# Editing a nanobody against Cmr5

An arginine near the C-terminus of Cmr5 met the starting nanobody twice, through a salt bridge and a backbone hydrogen bond. The target was this CRISPR type III-B/RAMP module-associated protein from Lentisphaerota, possibly a single domain of it. All structures and binding outcomes here were computed, and none came from an assay.

Target: MNLEQIRAHNALTATQNPDRRLRGEYVKKIPAMIIQNGLLGAIAFALGKKDNDYKNIFSAVLTHLSSDQIRLNLETQPEALEVFLEALAGESSAVLRAITTETLAYLNYLRRFVAKEE

Starting nanobody, numbered sequentially: EVQLQASGGGFVQPGGSLRLSCAASGSTIKDYTVGWFRQAPGKEREFVSAITDPDDPTSYYADSVKGRFTISRDNSKNTVYLQMNSLRAEDTATYYCAPESDFPEIIAGDYWGQGTQVTVSS

Folding the sequences together gives this model.
Amino acid sequence: MNLEQIRAHNALTATQNPDRRLRGEYVKKIPAMIIQNGLLGAIAFALGKKDNDYKNIFSAVLTHLSSDQIRLNLETQPEALEVFLEALAGESSAVLRAITTETLAYLNYLRRFVAKEE
Amino acid sequence: EVQLQASGGGFVQPGGSLRLSCAASGSTIKDYTVGWFRQAPGKEREFVSAITDPDDPTSYYADSVKGRFTISRDNSKNTVYLQMNSLRAEDTATYYCAPESDFPEIIAGDYWGQGTQVTVSS
């Protein structure tokens, strides 16, 4: 599979997870949060919320970034967003930019697939 | 794929106003977040403002423009506007608009389009 197919496949799979509901009204806000505040700021915001709506979306992102086909953060421990945030805080600007770019590309597919479900 | 064209730039004195337009061709923008970015010579491209789709519209602003700039959407004209008030010399830049689908390229540092020049000088 090429990179676009991997992004689309992982996004579709994420919308089908019964244990992690994704809601379009939250997904559509994340790209602007990342652009405005950076990826670290957006994840930190999600971790500060009481409900899981933003956390579910960033968990789907983490699953995508941790997949063998993507390999953008090989030293990341993908099990928890807090660990991921810590790992990102220690990365170089170039690595953080690459991870942010991939996150936004993945979210382009996720947004479209979640919108179809609603 | 939606194609966006920024326009409405110009020369203005400090404290003046301009309205930028981001017009879509080929496709509707109603399903996209649209963002405004700017780049001054010798500086990195920076975020200015964004507006989400019309079903639950949310507007975002860089701290440097909050209270002075207003983003809006007119889906009947397939256009997003950026009203810029109380302009300052530091607002001088080339302004670009982009749909959400182009945000990865913007972060990667790829140049996306021509933009519209805003120059604020006394």

That arginine, R111, lay on a helical surface with lysines K28 and K29 and a hydrophobic patch of P31, A32, I35 and L104. The nanobody covered the patch with CDR3 and framework aromatics. Every edit below was to the nanobody, and each variant was compared with the working design, the best up to that point.

## T58D

T58 in CDR2 only grazed the target's K29. Predicted affinity rose with aspartate, and this variant became the working design. D58 formed a salt bridge with K29, probably turning a marginal contact into a useful charge pair.

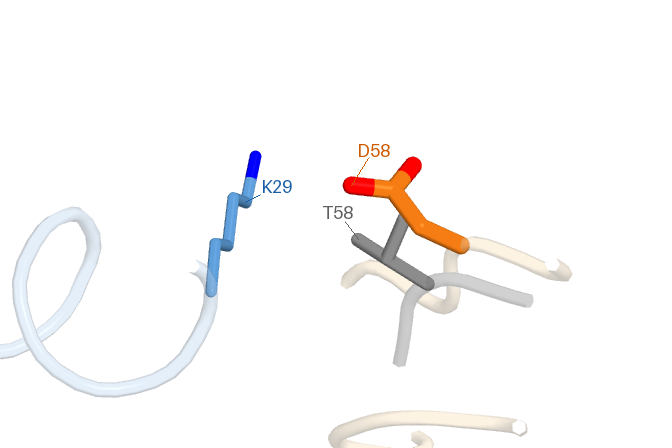
Close-up of T58D beside K29, with the old side chain gray, the new one orange and target residues blue. These views use one predicted model apiece and draw its polar contacts as dashes; a bond that most other predictions lack is treated as absent in the text.

## T52D

T52, also in CDR2, brushed the target's K28 and A32. Computed binding went down sharply, so threonine stayed. D52 made no salt bridge with K28, and packing was lost between binder D53 and K28 and between binder F103 and target P31. Another carboxylate may have unsettled an already acidic loop.

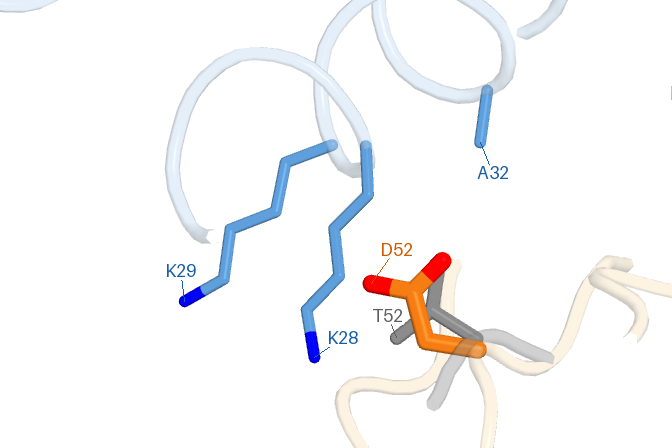
T52D with target K28, K29 and A32.

## F103D/P104K

In CDR3, F103 packed against the target's P31 and I35, and P104 against its L104 and A105. The pair was predicted to be severely damaging and was discarded. No reliable pose emerged. Charges likely suited this nonpolar surface poorly, though the two effects could not be separated.

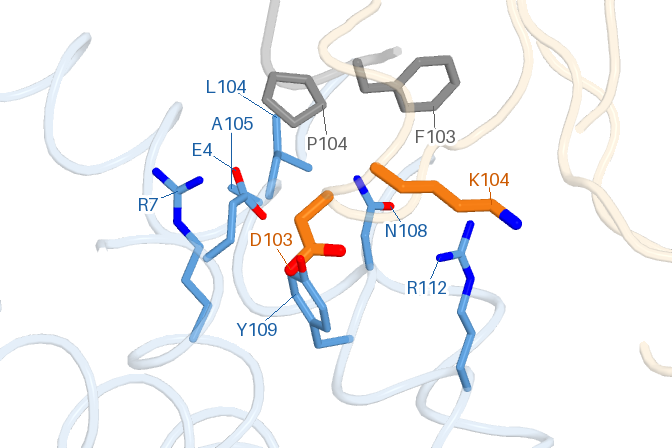
F103D/P104K laid onto the earlier pose, with target residues including L104, A105 and N108.

## S101L/P104F

Binder S101 made a backbone hydrogen bond to target N108, while P104 rested on target L104 and A105. Predicted affinity fell steeply, and neither edit was kept. The variant could not be placed with confidence. Both replacements were hydrophobic, but either may have been too bulky.

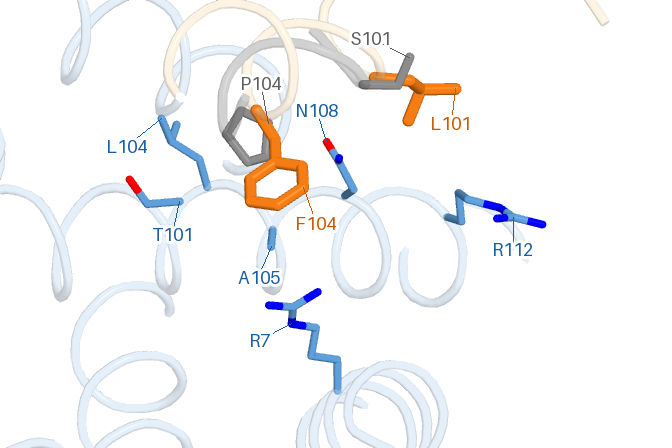
S101L/P104F with target residues including L104, A105 and N108.

## D31Y/A50F

D31 in CDR1 had a backbone hydrogen bond to target R111, and A50 in CDR2 lightly touched target A32. These edits were predicted to destabilize the complex greatly and were dropped. The binding pose became uncertain. Crowding by either ring was plausible, as was the loss of a negative charge near R111.

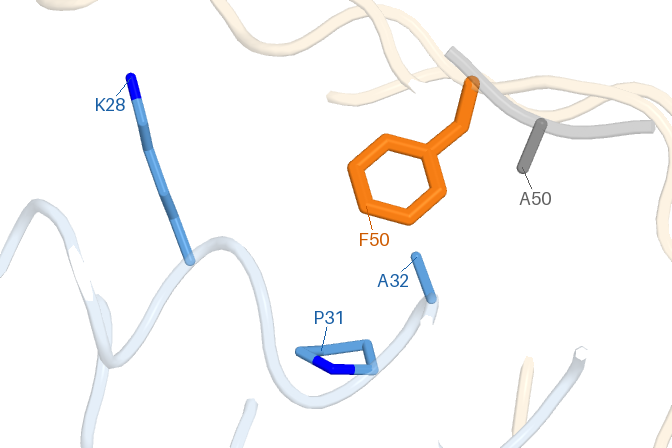
A50F with target K28, P31 and A32.

## P104G

This edit removed only the proline ring that lay against the target's L104 and A105. Computed binding dropped a long way, so proline remained. Glycine scarcely reached target T101 and L104. Proline probably supplied both compact packing and loop rigidity, a combination that lysine and phenylalanine also lacked.

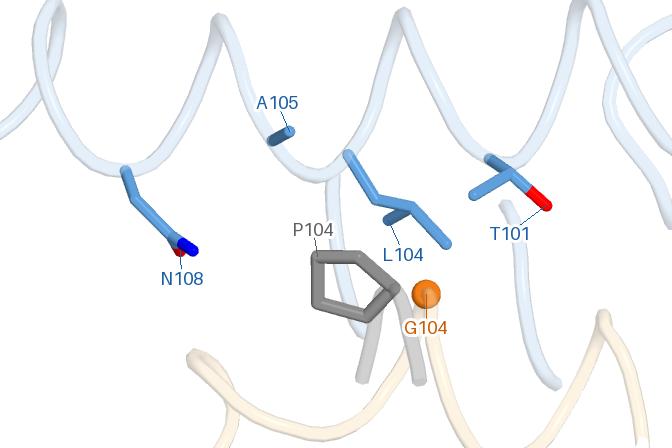
P104G with target T101, L104, A105 and N108.

## D31Q/T33Y

In CDR1, D31 hydrogen-bonded through backbone to target R111, and T33 skimmed target K28 and A32. Predicted affinity was far lower, and the working design stood. With no dependable pose, the contacts could not show whether lost charge or added bulk mattered more.

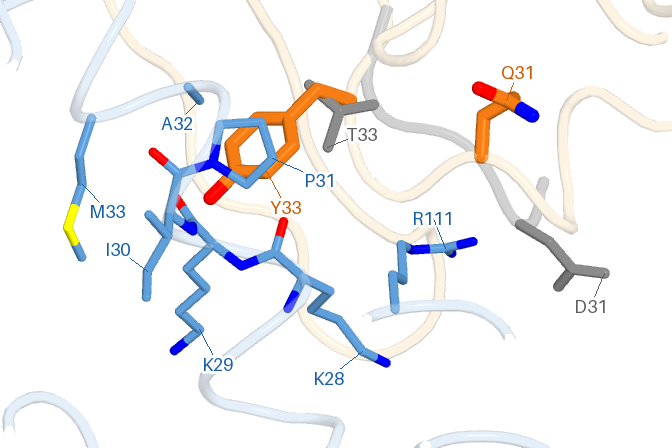
D31Q/T33Y laid onto the earlier pose, with target residues including K28, A32 and R111.

## P54N/I107V

P54 in CDR2 had no consistent target contact, while I107 in CDR3 packed on target I35, T100, T101 and L104. The pair was predicted to be advantageous, and both edits were carried forward.

N54 hydrogen-bonded to the backbone of target E25 and packed on K28, while V107 kept T100 and L104. Elsewhere, binder Y32 gained target R112 and F103 gained target L104, but D53 lost its packing and salt bridge with K28. The interface seemed to have resettled, and neither edit could be credited alone.

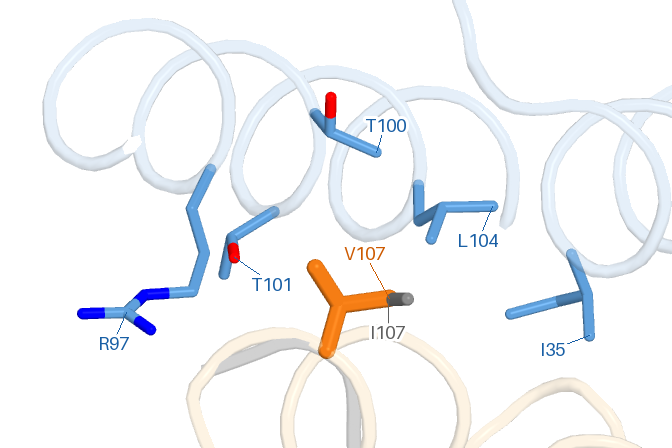
I107V with target I35, R97, T100, T101 and L104.

## A50Y/V107T

Binder A50 sat at the edge of contact with target A32, and V107 lay against target T100 and L104. Computed binding went down heavily, and both edits were set aside. No credible pose was found. Tyrosine may have lacked room, like phenylalanine before it, or threonine's hydroxyl may have suited the nonpolar contact poorly.

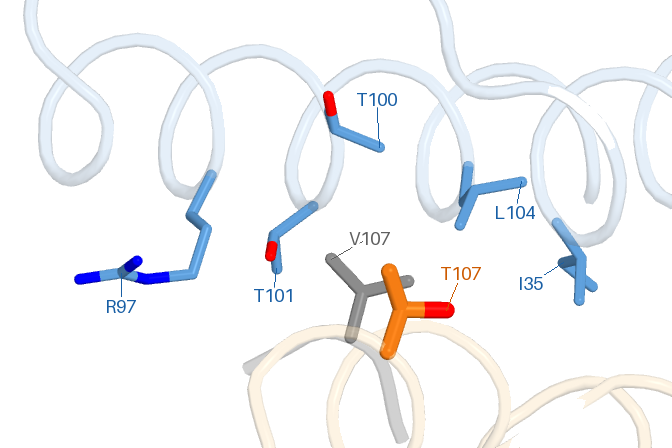
V107T with target I35, R97, T100, T101 and L104.

## D58T/E100G

Binder D58 and E100, the latter in CDR3, packed against and formed salt bridges with target K29 and R111, respectively. Predicted affinity plunged, so both acids stayed. The pose was no longer well defined. Since the starting design had held a pose with T58, suspicion fell on E100G, although it was not tested alone.

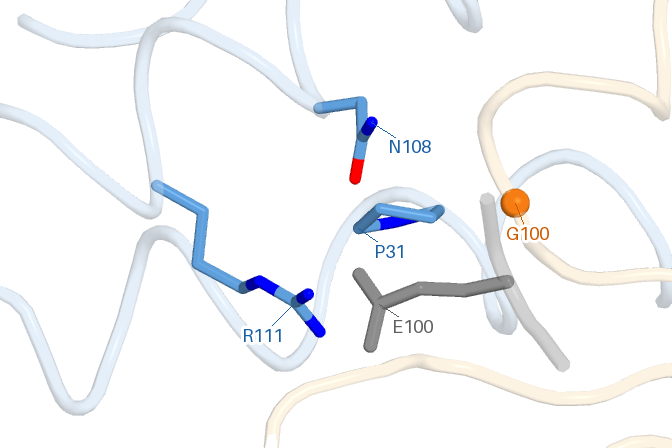
E100G with target P31, N108 and R111.

## Y32R

Y32 in CDR1 leaned on the target's R112. Arginine was predicted to be tolerated, with no clear change, and was not adopted. It put positive charge near R111 and R112. That repulsion may have been offset as binder T33 gained a hydrogen bond to the backbone of K28 and T52 packed on K29.

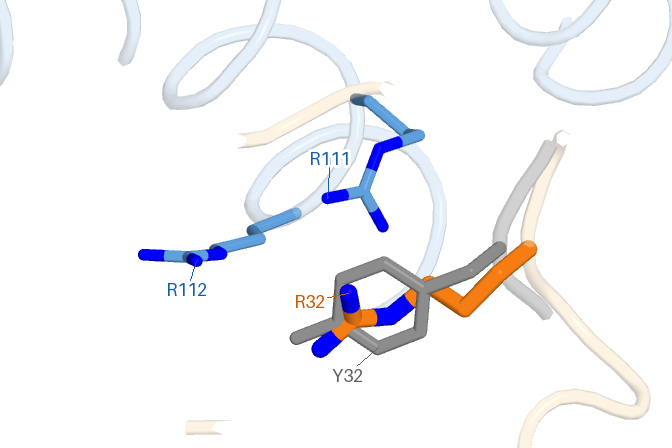
Y32R with target R111 and R112.

## D110R

D110 in CDR3 made no lasting contact with the target. Computed binding held about level, and aspartate was retained. Arginine found no steady partner either, which likely explained why reversing the charge mattered so little.

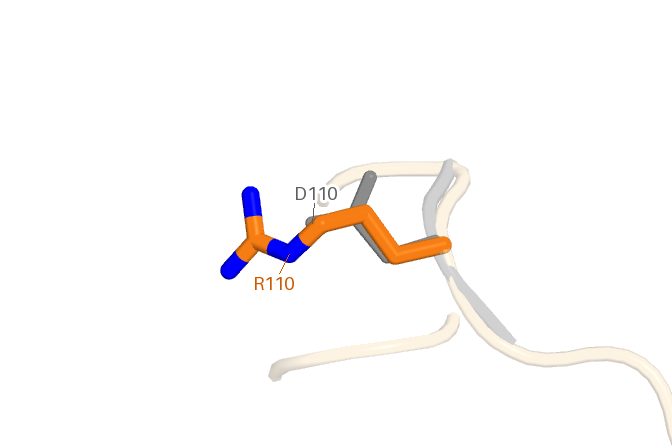
D110R, with no target residue close enough to be drawn.

## D53Y

By now D53 in CDR2 only brushed target K28. Tyrosine was predicted to stabilize the complex and entered the working design. Y53 packed on K28 and hydrogen-bonded to target R111, although binder Y32 stopped packing on R112. The ring probably suited the lysine's aliphatic stem while its hydroxyl reached the arginine.

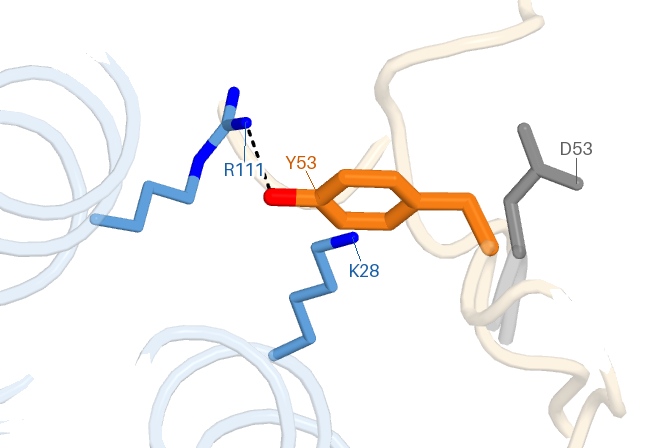
D53Y with target K28 and R111.

## S101A/A108G

In CDR3, S101 now barely met target N108, and A108 grazed target R97 and T101. Predicted affinity fell, and the variant was passed over. The new residues made the same faint contacts, which left the decline unexplained.

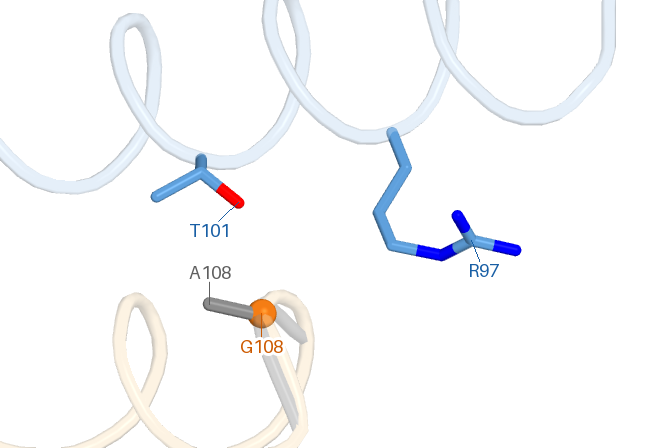
A108G with target R97 and T101.

## Y53W

Binder Y53 linked target K28 and R111. Computed binding went down with tryptophan, so tyrosine stayed. W53 packed on K28 and made a backbone hydrogen bond with it, but the bond to R111 disappeared, as did one from binder Y32 to R112. The larger ring apparently could not make up for those polar contacts.

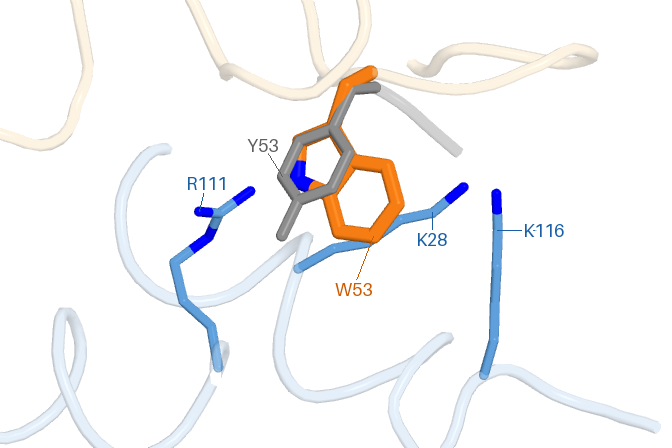
Y53W with target K28, R111 and K116.

## E100W

Binder E100 lay against target R111 in a salt bridge. Tryptophan was predicted to be highly damaging and was rejected. No trustworthy pose remained. Like glycine, tryptophan could not pair with the arginine's charge, suggesting that this salt bridge anchored the complex.

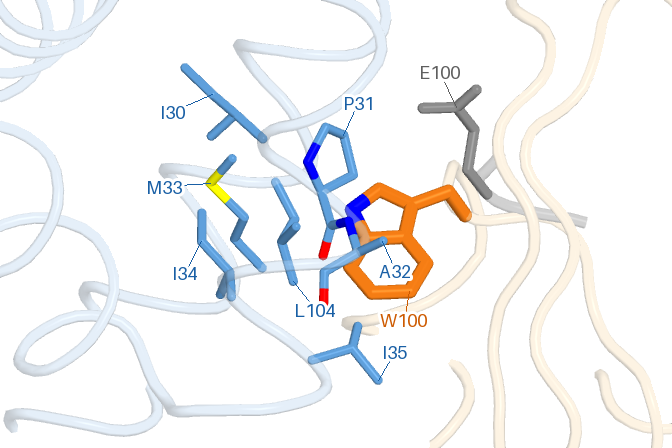
E100W laid onto the earlier pose, with target residues including P31, I35 and L104.

## Y53F

This edit took the hydroxyl from Y53, which packed on target K28 and hydrogen-bonded to R111. Predicted affinity declined, and tyrosine was kept. F53 packed on both residues but made no hydrogen bond. Together with tryptophan, this pointed to the hydroxyl as part of tyrosine's advantage.

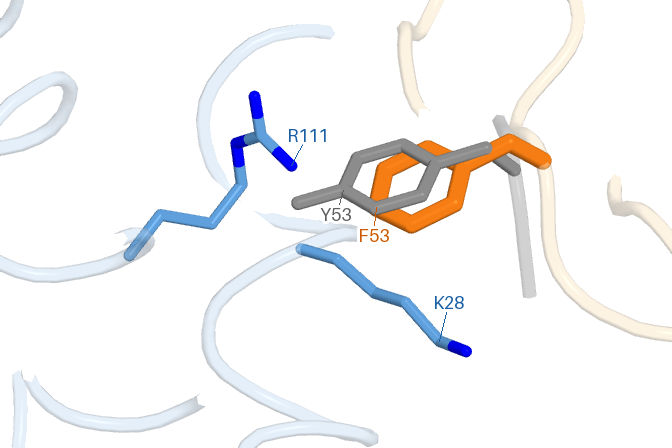
Y53F with target K28 and R111.

## The resulting design

The best design overall carried D53Y/P54N/T58D/I107V. Its predicted affinity was far above that of the start, and its interface was modelled with confidence.

Final nanobody: EVQLQASGGGFVQPGGSLRLSCAASGSTIKDYTVGWFRQAPGKEREFVSAITYNDDPDSYYADSVKGRFTISRDNSKNTVYLQMNSLRAEDTATYYCAPESDFPEIVAGDYWGQGTQVTVSS

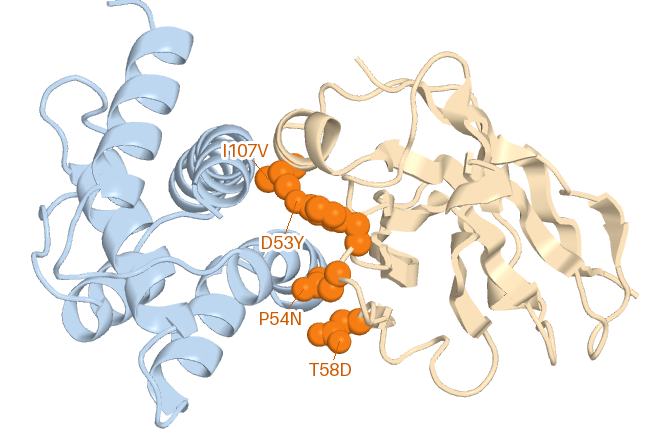
The final complex, with the target pale blue, the binder pale orange and side chains that differ from the start as orange spheres.

## What Cmr5 wants from a binder

At the target's basic residues, the predictions favored well-placed partners: binder E100 for R111, D58 for K29, and Y53 spanning K28 and R111 with its ring and hydroxyl. Binder N54 added a hydrogen bond to the backbone of E25, though it arrived together with V107.

On the hydrophobic patch, they favored close nonpolar packing, with binder F103 on target P31, I35 and L104, P104 on L104 and A105, and V107 on T100 and L104. Framework F37, F47, Y60 and Y61 covered the surface around target I35 and Q36 but were never varied.

The predictions argued against aspartate at binder position 52, glycine at 104 and loss of the acid at 100. Paired edits also cast doubt on large rings at 33 or 50, replacement of D31, and charges at 103 or 104. Negative charge was favored where it could form a salt bridge, and mere nearness to a lysine was not enough.